# A nanobody against an OST-HTH/LOTUS domain-containing protein

The target, an OST-HTH/LOTUS domain-containing protein from Actinomycetes: MGITEKPDPRRSAAELKQDTGLVTLLRSAVDATSDEDGWAPLAAVGNIILKRRPDFDARNYGYPKLSGLIEATTLFQVDRCSVGAGKPAVVYVLDDRQRTEPGLRAGQ

The starting nanobody: EVQLVESGGGLVQAGGSLRLSCVASGIDDLSLMMAWYRQPPGNERDWVATIGSTTTRYADSVKGRFTVSRDNAKNTLYLQMNSLEPEDTATYYCWDKIRKIWGQGTLVTVSS

Structure prediction before any mutation:
């Protein structure tokens, strides 16, 4: 029973951040689809990315999904929220440059 | 079924303070993403504040005066409003951003 799976050549956070074309694409897509509060629905982000770059594919960066690629950049916060049994999770993305006060969550 | 009910609104003089509450029922926990909006008389609903898992964000018009918080043990979202101005007069709504559910609203009137 050997190791039959190899990690793909996933790009690291440093490598992803050096790709200024990728970073610009992701940030502009989040900005174009965010609500007034800065949070953007991932589905809308993905739609804008494909409209601007029809050949875009997170798998080319070694990530099976856009959400994983976005998290891997460390430039965004990703919230995955279950809304109940049988419902798909809703995923939101926030550009970390828009965070203002870490730790101002509920006091209990 | 999930319901959101705001309370704590009322009439207050400029410079005063109020704390609004939004109680969620029909769920075990508040959503990770909750927000406050307000609708001034005769105007559209405007964003006020959002609380996420690790962040809070505020509209520029309320930054430094309002604080959003939550108490998960009580399934309650709060908005502490200080240094109130007449322009803060509005019906305030809580918003469950994940479930897409609005509360019924609570009226805040700030008199000069």
């Amino acid at each position: 029973m050997g190791i039959t799976e190899k990690p793909d050549p996933r790009r690291s956070a440093a490598e992803l951040k050096q790709d200024t074309g990728l970073v610009t694409l992701l940030r502009s897509a989040v900005d174009a689809t965010s609500d007034e509060d800065g949070w953007a629905p991932l589905a809308a982000v993905g739609n804008i990315i494909l409209k601007r770059r029809p050949d875009f594919d997170a798998r080319n960066y070694g990530y099976p999904k856009l959400s994983g690629l976005i998290e891997a950049t460390t430039l965004f916060q990703v919230d995955r929220c279950s809304v109940g049994a049988g419902k798909p999770a809703v995923v939101y993305v926030l550009d970390d440059r828009q965070r203002t006060e870490p730790g101002l969550r509920a006091g209990q | 079924e999930v319901q959101l009910v705001e309370s704590g609104g009322g009439l207050v003089q400029a410079g005063g303070s109020l704390r609004l509450s939004c109680v969620a029922s029909g769920i075990d926990d508040l959503s990770l993403m909750m927000a406050w909006y307000r609708q001034p008389p005769g105007n559209e609903r405007d964003w006020v504040a959002t609380i996420g898992s690790t962040t809070t964000r505020y509209a520029d018009s309320v930054k430094g005066r309002f604080t959003v918080s939550r108490d998960n043990a009580k399934n309650t979202l709060y908005l502490q409003m200080n240094s109130l101005e007449p322009e803060d007069t509005a019906t305030y709504y809580c918003w469950d951003k994940i479930r897409k559910i609005w509360g019924q609203g609570t009226l805040v009137t700030v008199s000069s």

The site combined an acidic loop (D35 to D37), the neighbouring W39, strands carrying D79, C81 and Y92, and a loop running through S82 and V83. Both chains are numbered sequentially, without an antibody scheme, and all edits were in the binder. Every structure and every effect on binding here was computed, not measured.

## The acidic loop and the strand at D79

The first step, K97L in CDR3, had a strongly negative predicted effect. The lysine had formed salt bridges with target D35 and D37 and lain against W39 and Y92. Leucine keeps some hydrocarbon but no charge, which probably explains why the variant found no reliable binding pose.

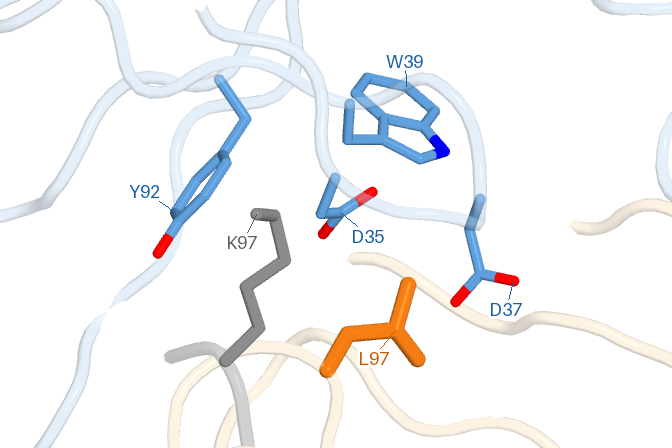
K97L beside target D35, D37, W39 and Y92, with the old side chain gray, the new one orange and target residues blue. Only one of the repeated predictions is pictured each time, with dashes for its possible hydrogen bonds; the text goes by what most predictions agree on, which may be fewer bonds.

G52Q, in CDR2, was predicted to be harmful. Where glycine had made no stable contact, glutamine packed against target W39 and D79 and hydrogen-bonded to Q77 and D79. But the binder shifted, its L32 leaving target C81 and its S53 losing a bond to D79. Making room for the side chain apparently cost more than it returned.

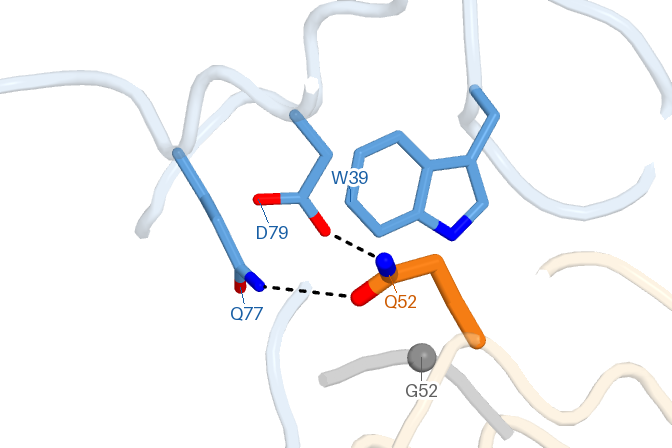
G52Q with target W39, Q77 and D79.

For T56F/K97N the predicted effect was strongly negative, with no convincing pose. Binder T56 had reached target T100 through its backbone. Asparagine at 97 is polar but short and neutral, so the missing salt bridges are a likely cause, although the phenylalanine may have contributed.

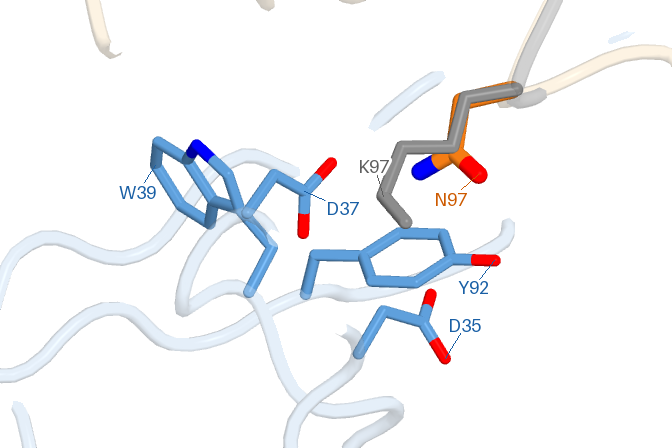
K97N laid onto the earlier pose, with target D35, D37, W39 and Y92.

## The strand edge and the margins of the site

L32R, in CDR1, was predicted to be very helpful and gave a new best design so far. Leucine had simply rested on target C81. Arginine kept that packing and added a hydrogen bond to the backbone of target R80, suggesting that this strand edge rewards a side chain with a polar tip.

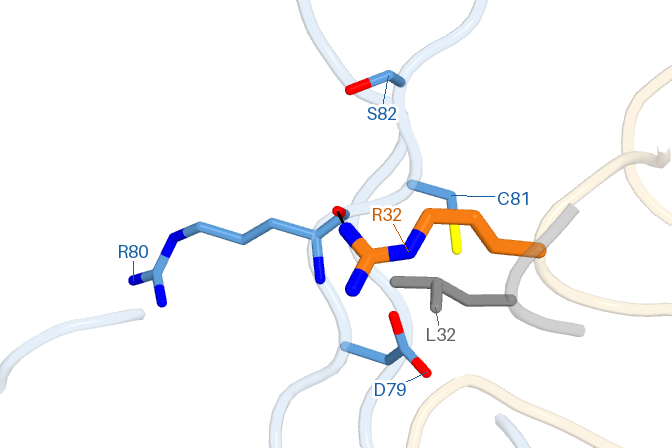
L32R with target D79, R80, C81 and S82.

T50V/T56Q was predicted to be harmless, but brought no gain and was not kept. Valine, much the same size as threonine, gave up a hydrogen bond to target D37 while packing on D37 and W39, so that bond seemed dispensable. Neither residue at binder position 56 held a lasting contact.

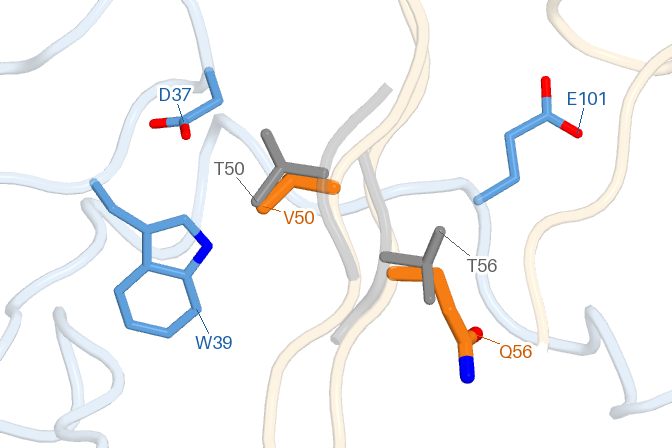
T50V/T56Q with target D37, W39 and E101.

The predicted effect of D29Y was neutral, and it too was left behind. The CDR1 aspartate had no stable partner, and tyrosine only grazed target S82 and G84. A new bond from binder T54 to target Q77 brought no evident benefit.

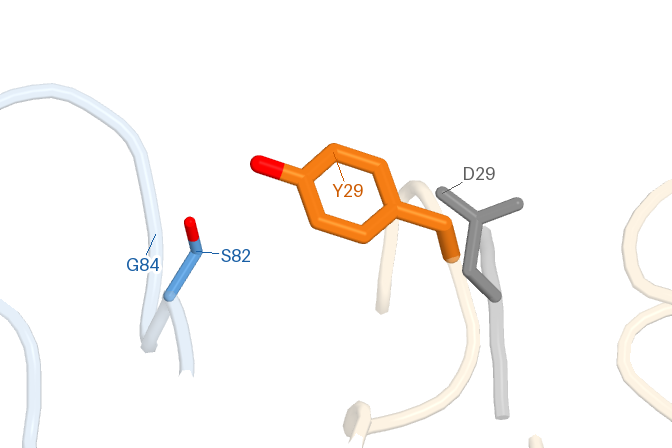
D29Y with target S82 and G84.

T56R/K97M was predicted to be very harmful, and the complex could not be placed reliably. Binder T56 had no firm contact to lose, whereas K97 had been paired with target D35 and D37. Methionine approaches lysine in length and flexibility, which again suggests that the charge mattered.

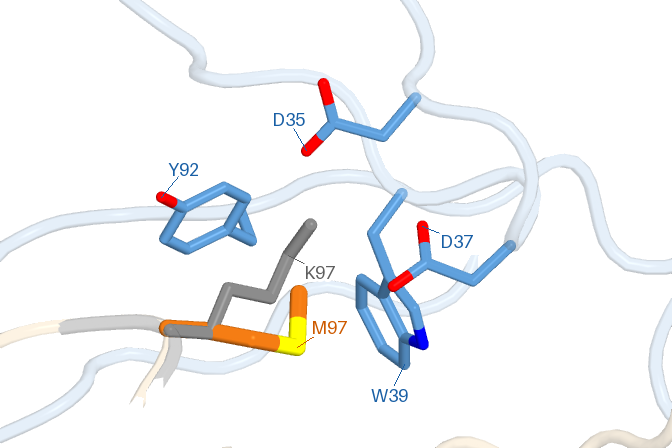
K97M laid onto the earlier pose, with target D35, D37, W39 and Y92.

Y58N came out neutral in the prediction and was not adopted. The tyrosine had not engaged the target, and asparagine merely brushed target T100. Binder I98 slipped off target V83 without an apparent penalty.

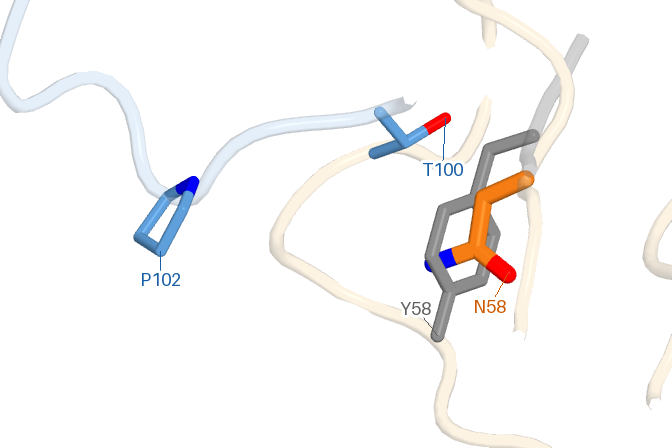
Y58N with target T100 and P102.

## CDR2 against W39 and D79

With G52H/T56V, the predicted effect was strongly negative. Histidine packed on target W39 and D79 and hydrogen-bonded to D79, while valine hardly reached E101. Meanwhile binder S53 lost its bonds to D79, and binder R32 came off C81. As with glutamine, a side chain at 52 seemed to displace useful neighbours, though the valine's share is unknown.

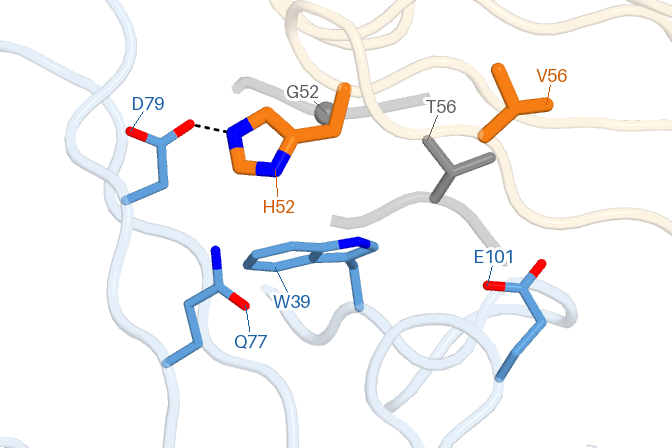
G52H/T56V with target W39, Q77, D79 and E101.

T55N/I98F had a positive predicted effect, and both edits joined R32 in the best design so far. Threonine had packed on target W39 and R99; asparagine stayed on W39 and bonded to D79 through both side chain and backbone. At 98, isoleucine's contacts with target C81, V83 and Y92 gave way to phenylalanine's with V83 and V90, a nonpolar surface suited to a ring. Nearby, binder S53 traded its side-chain bond to D79 for one to the target R80 backbone. The credit cannot be divided between the edits.

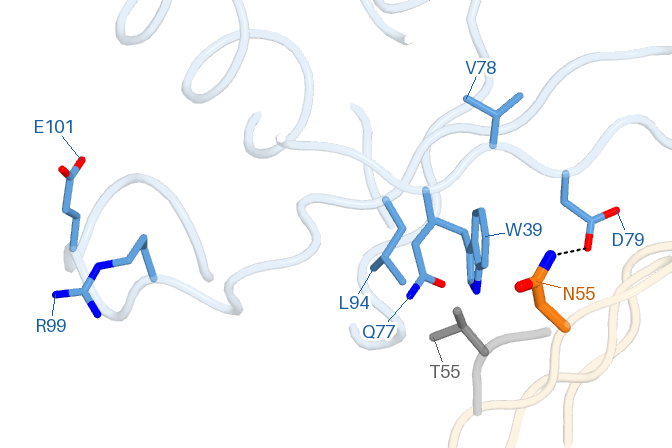
T55N with target W39, Q77, V78, D79, L94, R99 and E101.

T50K/N55M was predicted to be very harmful and yielded no dependable pose. Binder T50 had sat against target D37 and W39, where lysine may be too long despite its complementary charge. Methionine also removed the amide that had bonded to target D79. Either change could be responsible.

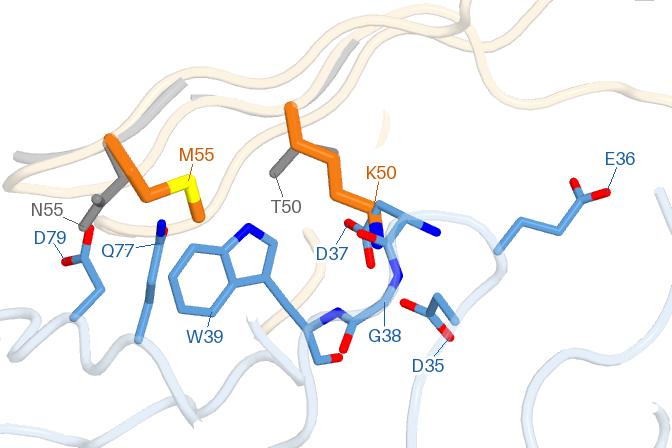
T50K/N55M laid onto the earlier pose, with target D35 to W39, Q77 and D79.

For N55L alone, the predicted effect was negative. Leucine packed on target W39 and R99 but made no bonds to D79, and binder S53 swung back from the R80 backbone to D79. Since leucine and asparagine are similar in size, this argues that the polar amide was doing useful work.

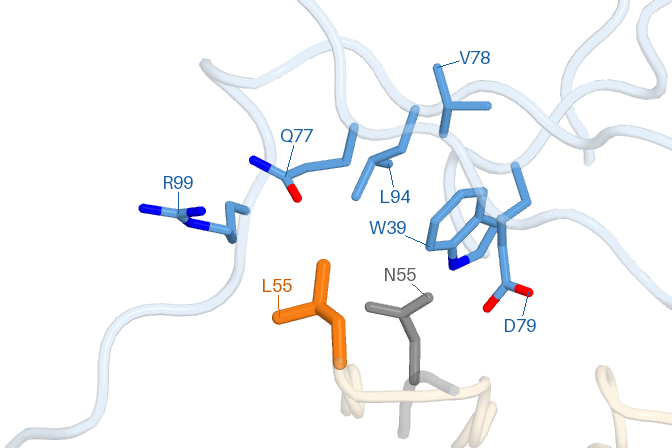
N55L with target W39, Q77, V78, D79, L94 and R99.

## CDR1 and CDR3 around the S82 loop

R32W/R57Y had a strongly negative predicted effect, leaving the pose unresolved. Binder R32 had lain along target C81 and S82, while R57 bonded to the D37 backbone and packed on L94 and Q98. Rigid rings may fit poorly where these flexible chains had lain, but neither edit was tried alone.

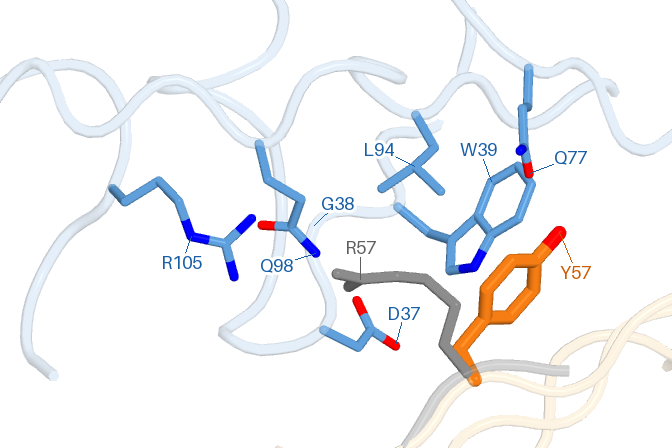
R57Y laid onto the earlier pose, with target D37, G38, W39, Q77, L94, Q98 and R105.

T50R/F98L was predicted to be very harmful, also without a trustworthy pose. Leucine offers target V83 and V90 less surface than phenylalanine, although the similar isoleucine had served earlier. I would therefore suspect the arginine of crowding target D37 and W39, without being able to isolate it.

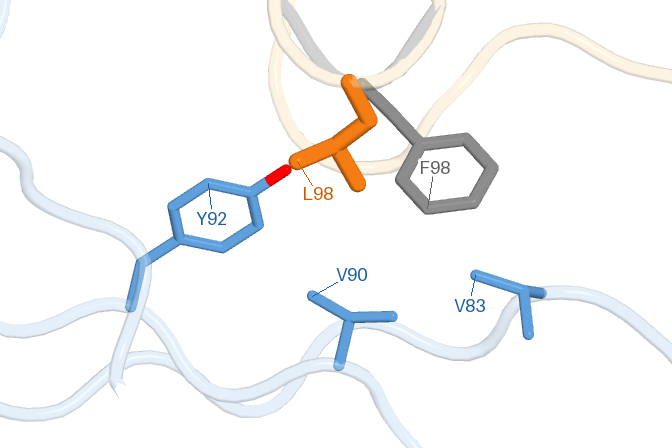
F98L laid onto the earlier pose, with target V83, V90 and Y92.

The predicted effect of L30I/R32E was positive, making this the best design so far. Isoleucine just touched target S82, where leucine had made no stable contact. Glutamate kept arginine's packing on C81 and S82 and bonded to the S82 backbone through both its side chain and its own backbone. The pose shifted, and binder R99 gained a bond to the target V83 backbone, though it also approached the like-charged K87. Position 32 evidently tolerated either charge, so hydrogen bonding may matter more there, but the gain belongs to the pair.

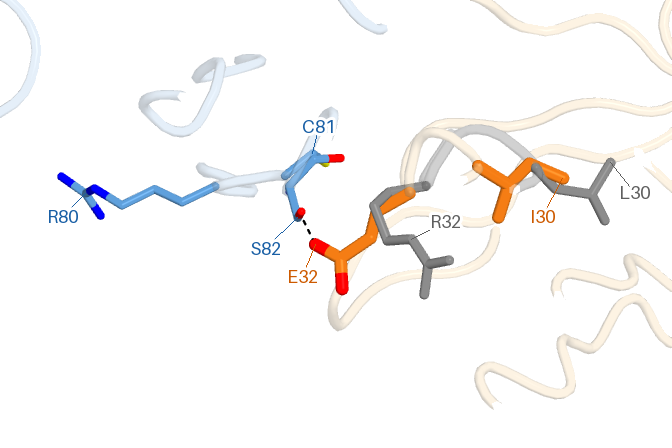
L30I/R32E with target R80, C81 and S82.

S53W/K97S was predicted to be very harmful, and no credible pose emerged. Binder S53 had nestled against target C81 with its backbone bonded to D79, a position that may be too tight for tryptophan. Serine at 97 also removed the salt bridges to target D35 and D37.

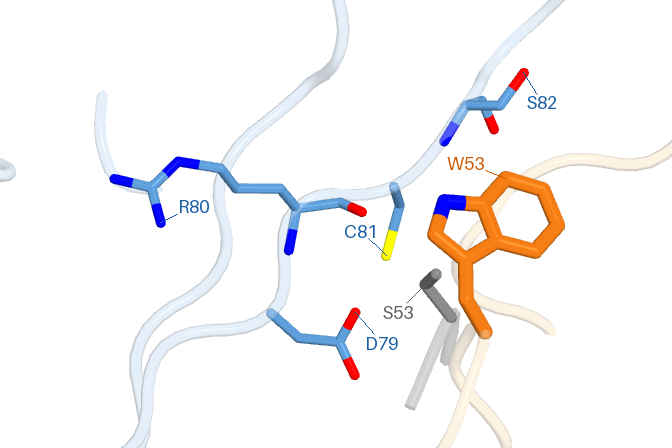
S53W laid onto the earlier pose, with target D79, R80, C81 and S82.

E32I/F98R had a negative predicted effect. Isoleucine retained only the packing on target C81, losing the bonds to S82. Arginine kept target V83 but not V90, and binder R99 let go of the V83 backbone. Each edit plausibly mismatched its surroundings, one putting hydrocarbon at a polar backbone and the other a charge on a nonpolar patch.

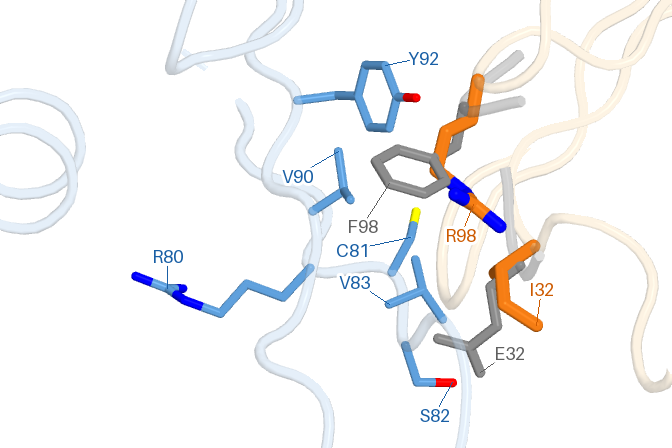
E32I/F98R with target R80, C81, S82, V83, V90 and Y92.

For S31Y/K97L, the predicted effect was strongly negative, with no settled pose. Binder S31 had only skimmed target S82 and V83. K97L had already been damaging alone, so this says little about the tyrosine.

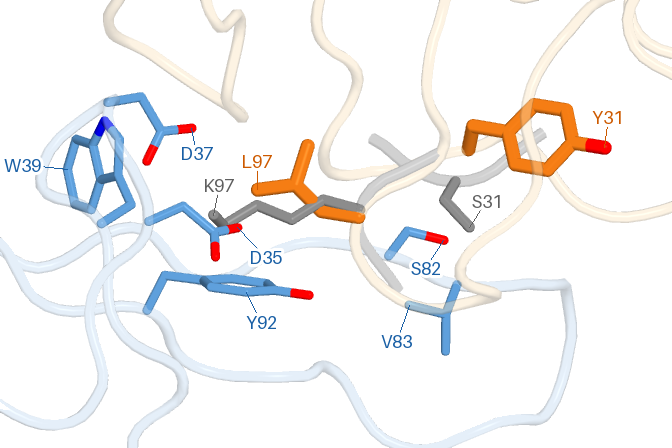
S31Y/K97L laid onto the earlier pose, with target D35, D37, W39, S82, V83 and Y92.

K97H/F98R was predicted to be very harmful. Histidine hydrogen-bonded to target D35 and D37 but, being shorter and mostly uncharged, lacked the salt bridges and lost W39 and Y92. Arginine again missed target V90. The binder moved, and its E32, W47 and R99 each lost a hydrogen bond. Polar contact with the aspartates seemed a poor substitute for lysine, though F98R may share the blame.

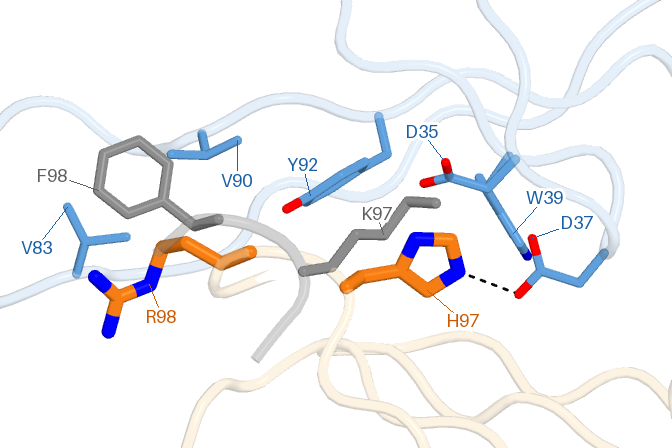
K97H/F98R with target D35, D37, W39, V83, V90 and Y92.

## What the target wants

The overall best design carried L30I/L32E/T55N/I98F relative to the start. Its interface was modelled with confidence, and it was predicted to bind far better than the starting nanobody.

Its sequence: EVQLVESGGGLVQAGGSLRLSCVASGIDDISEMMAWYRQPPGNERDWVATIGSTNTRYADSVKGRFTVSRDNAKNTLYLQMNSLEPEDTATYYCWDKFRKIWGQGTLVTVSS

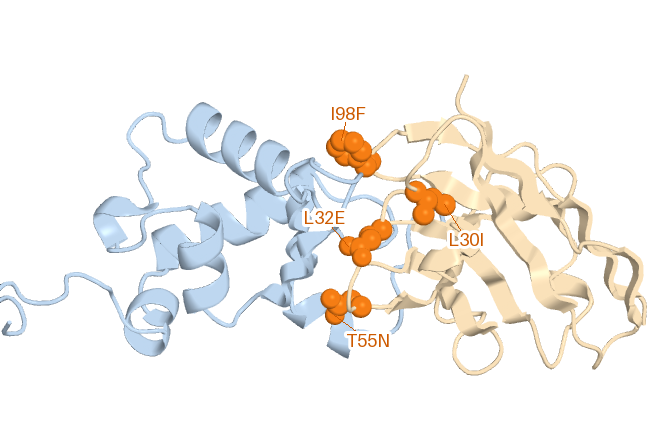
The final complex, with the target pale blue, the binder pale orange and side chains that differ from the start as orange spheres.

Above all, the predictions favor lysine at binder position 97, pairing with target D35 and D37 while its stem lies on W39 and Y92. Every variant that replaced it fared far worse. Binder M33 and W47, never edited, supplied further packing, and R57 reached the target backbone at D37.

Along the target's D79 to S82 stretch, they favor hydrogen-bonding side chains: asparagine at binder 55, and glutamate or arginine at 32. Binder 98 appears to need a hydrophobic residue for target V83 and V90, with phenylalanine in the best design.

They also favor keeping glycine at binder 52 and, on evidence from paired edits only, small residues at 50 and 53. Binder 29, 56 and 58 accepted changes without gain. The things to avoid are losing the charge at 97, putting a purely hydrophobic side chain at 32, and adding bulk in CDR2 that makes new contacts at the expense of existing ones.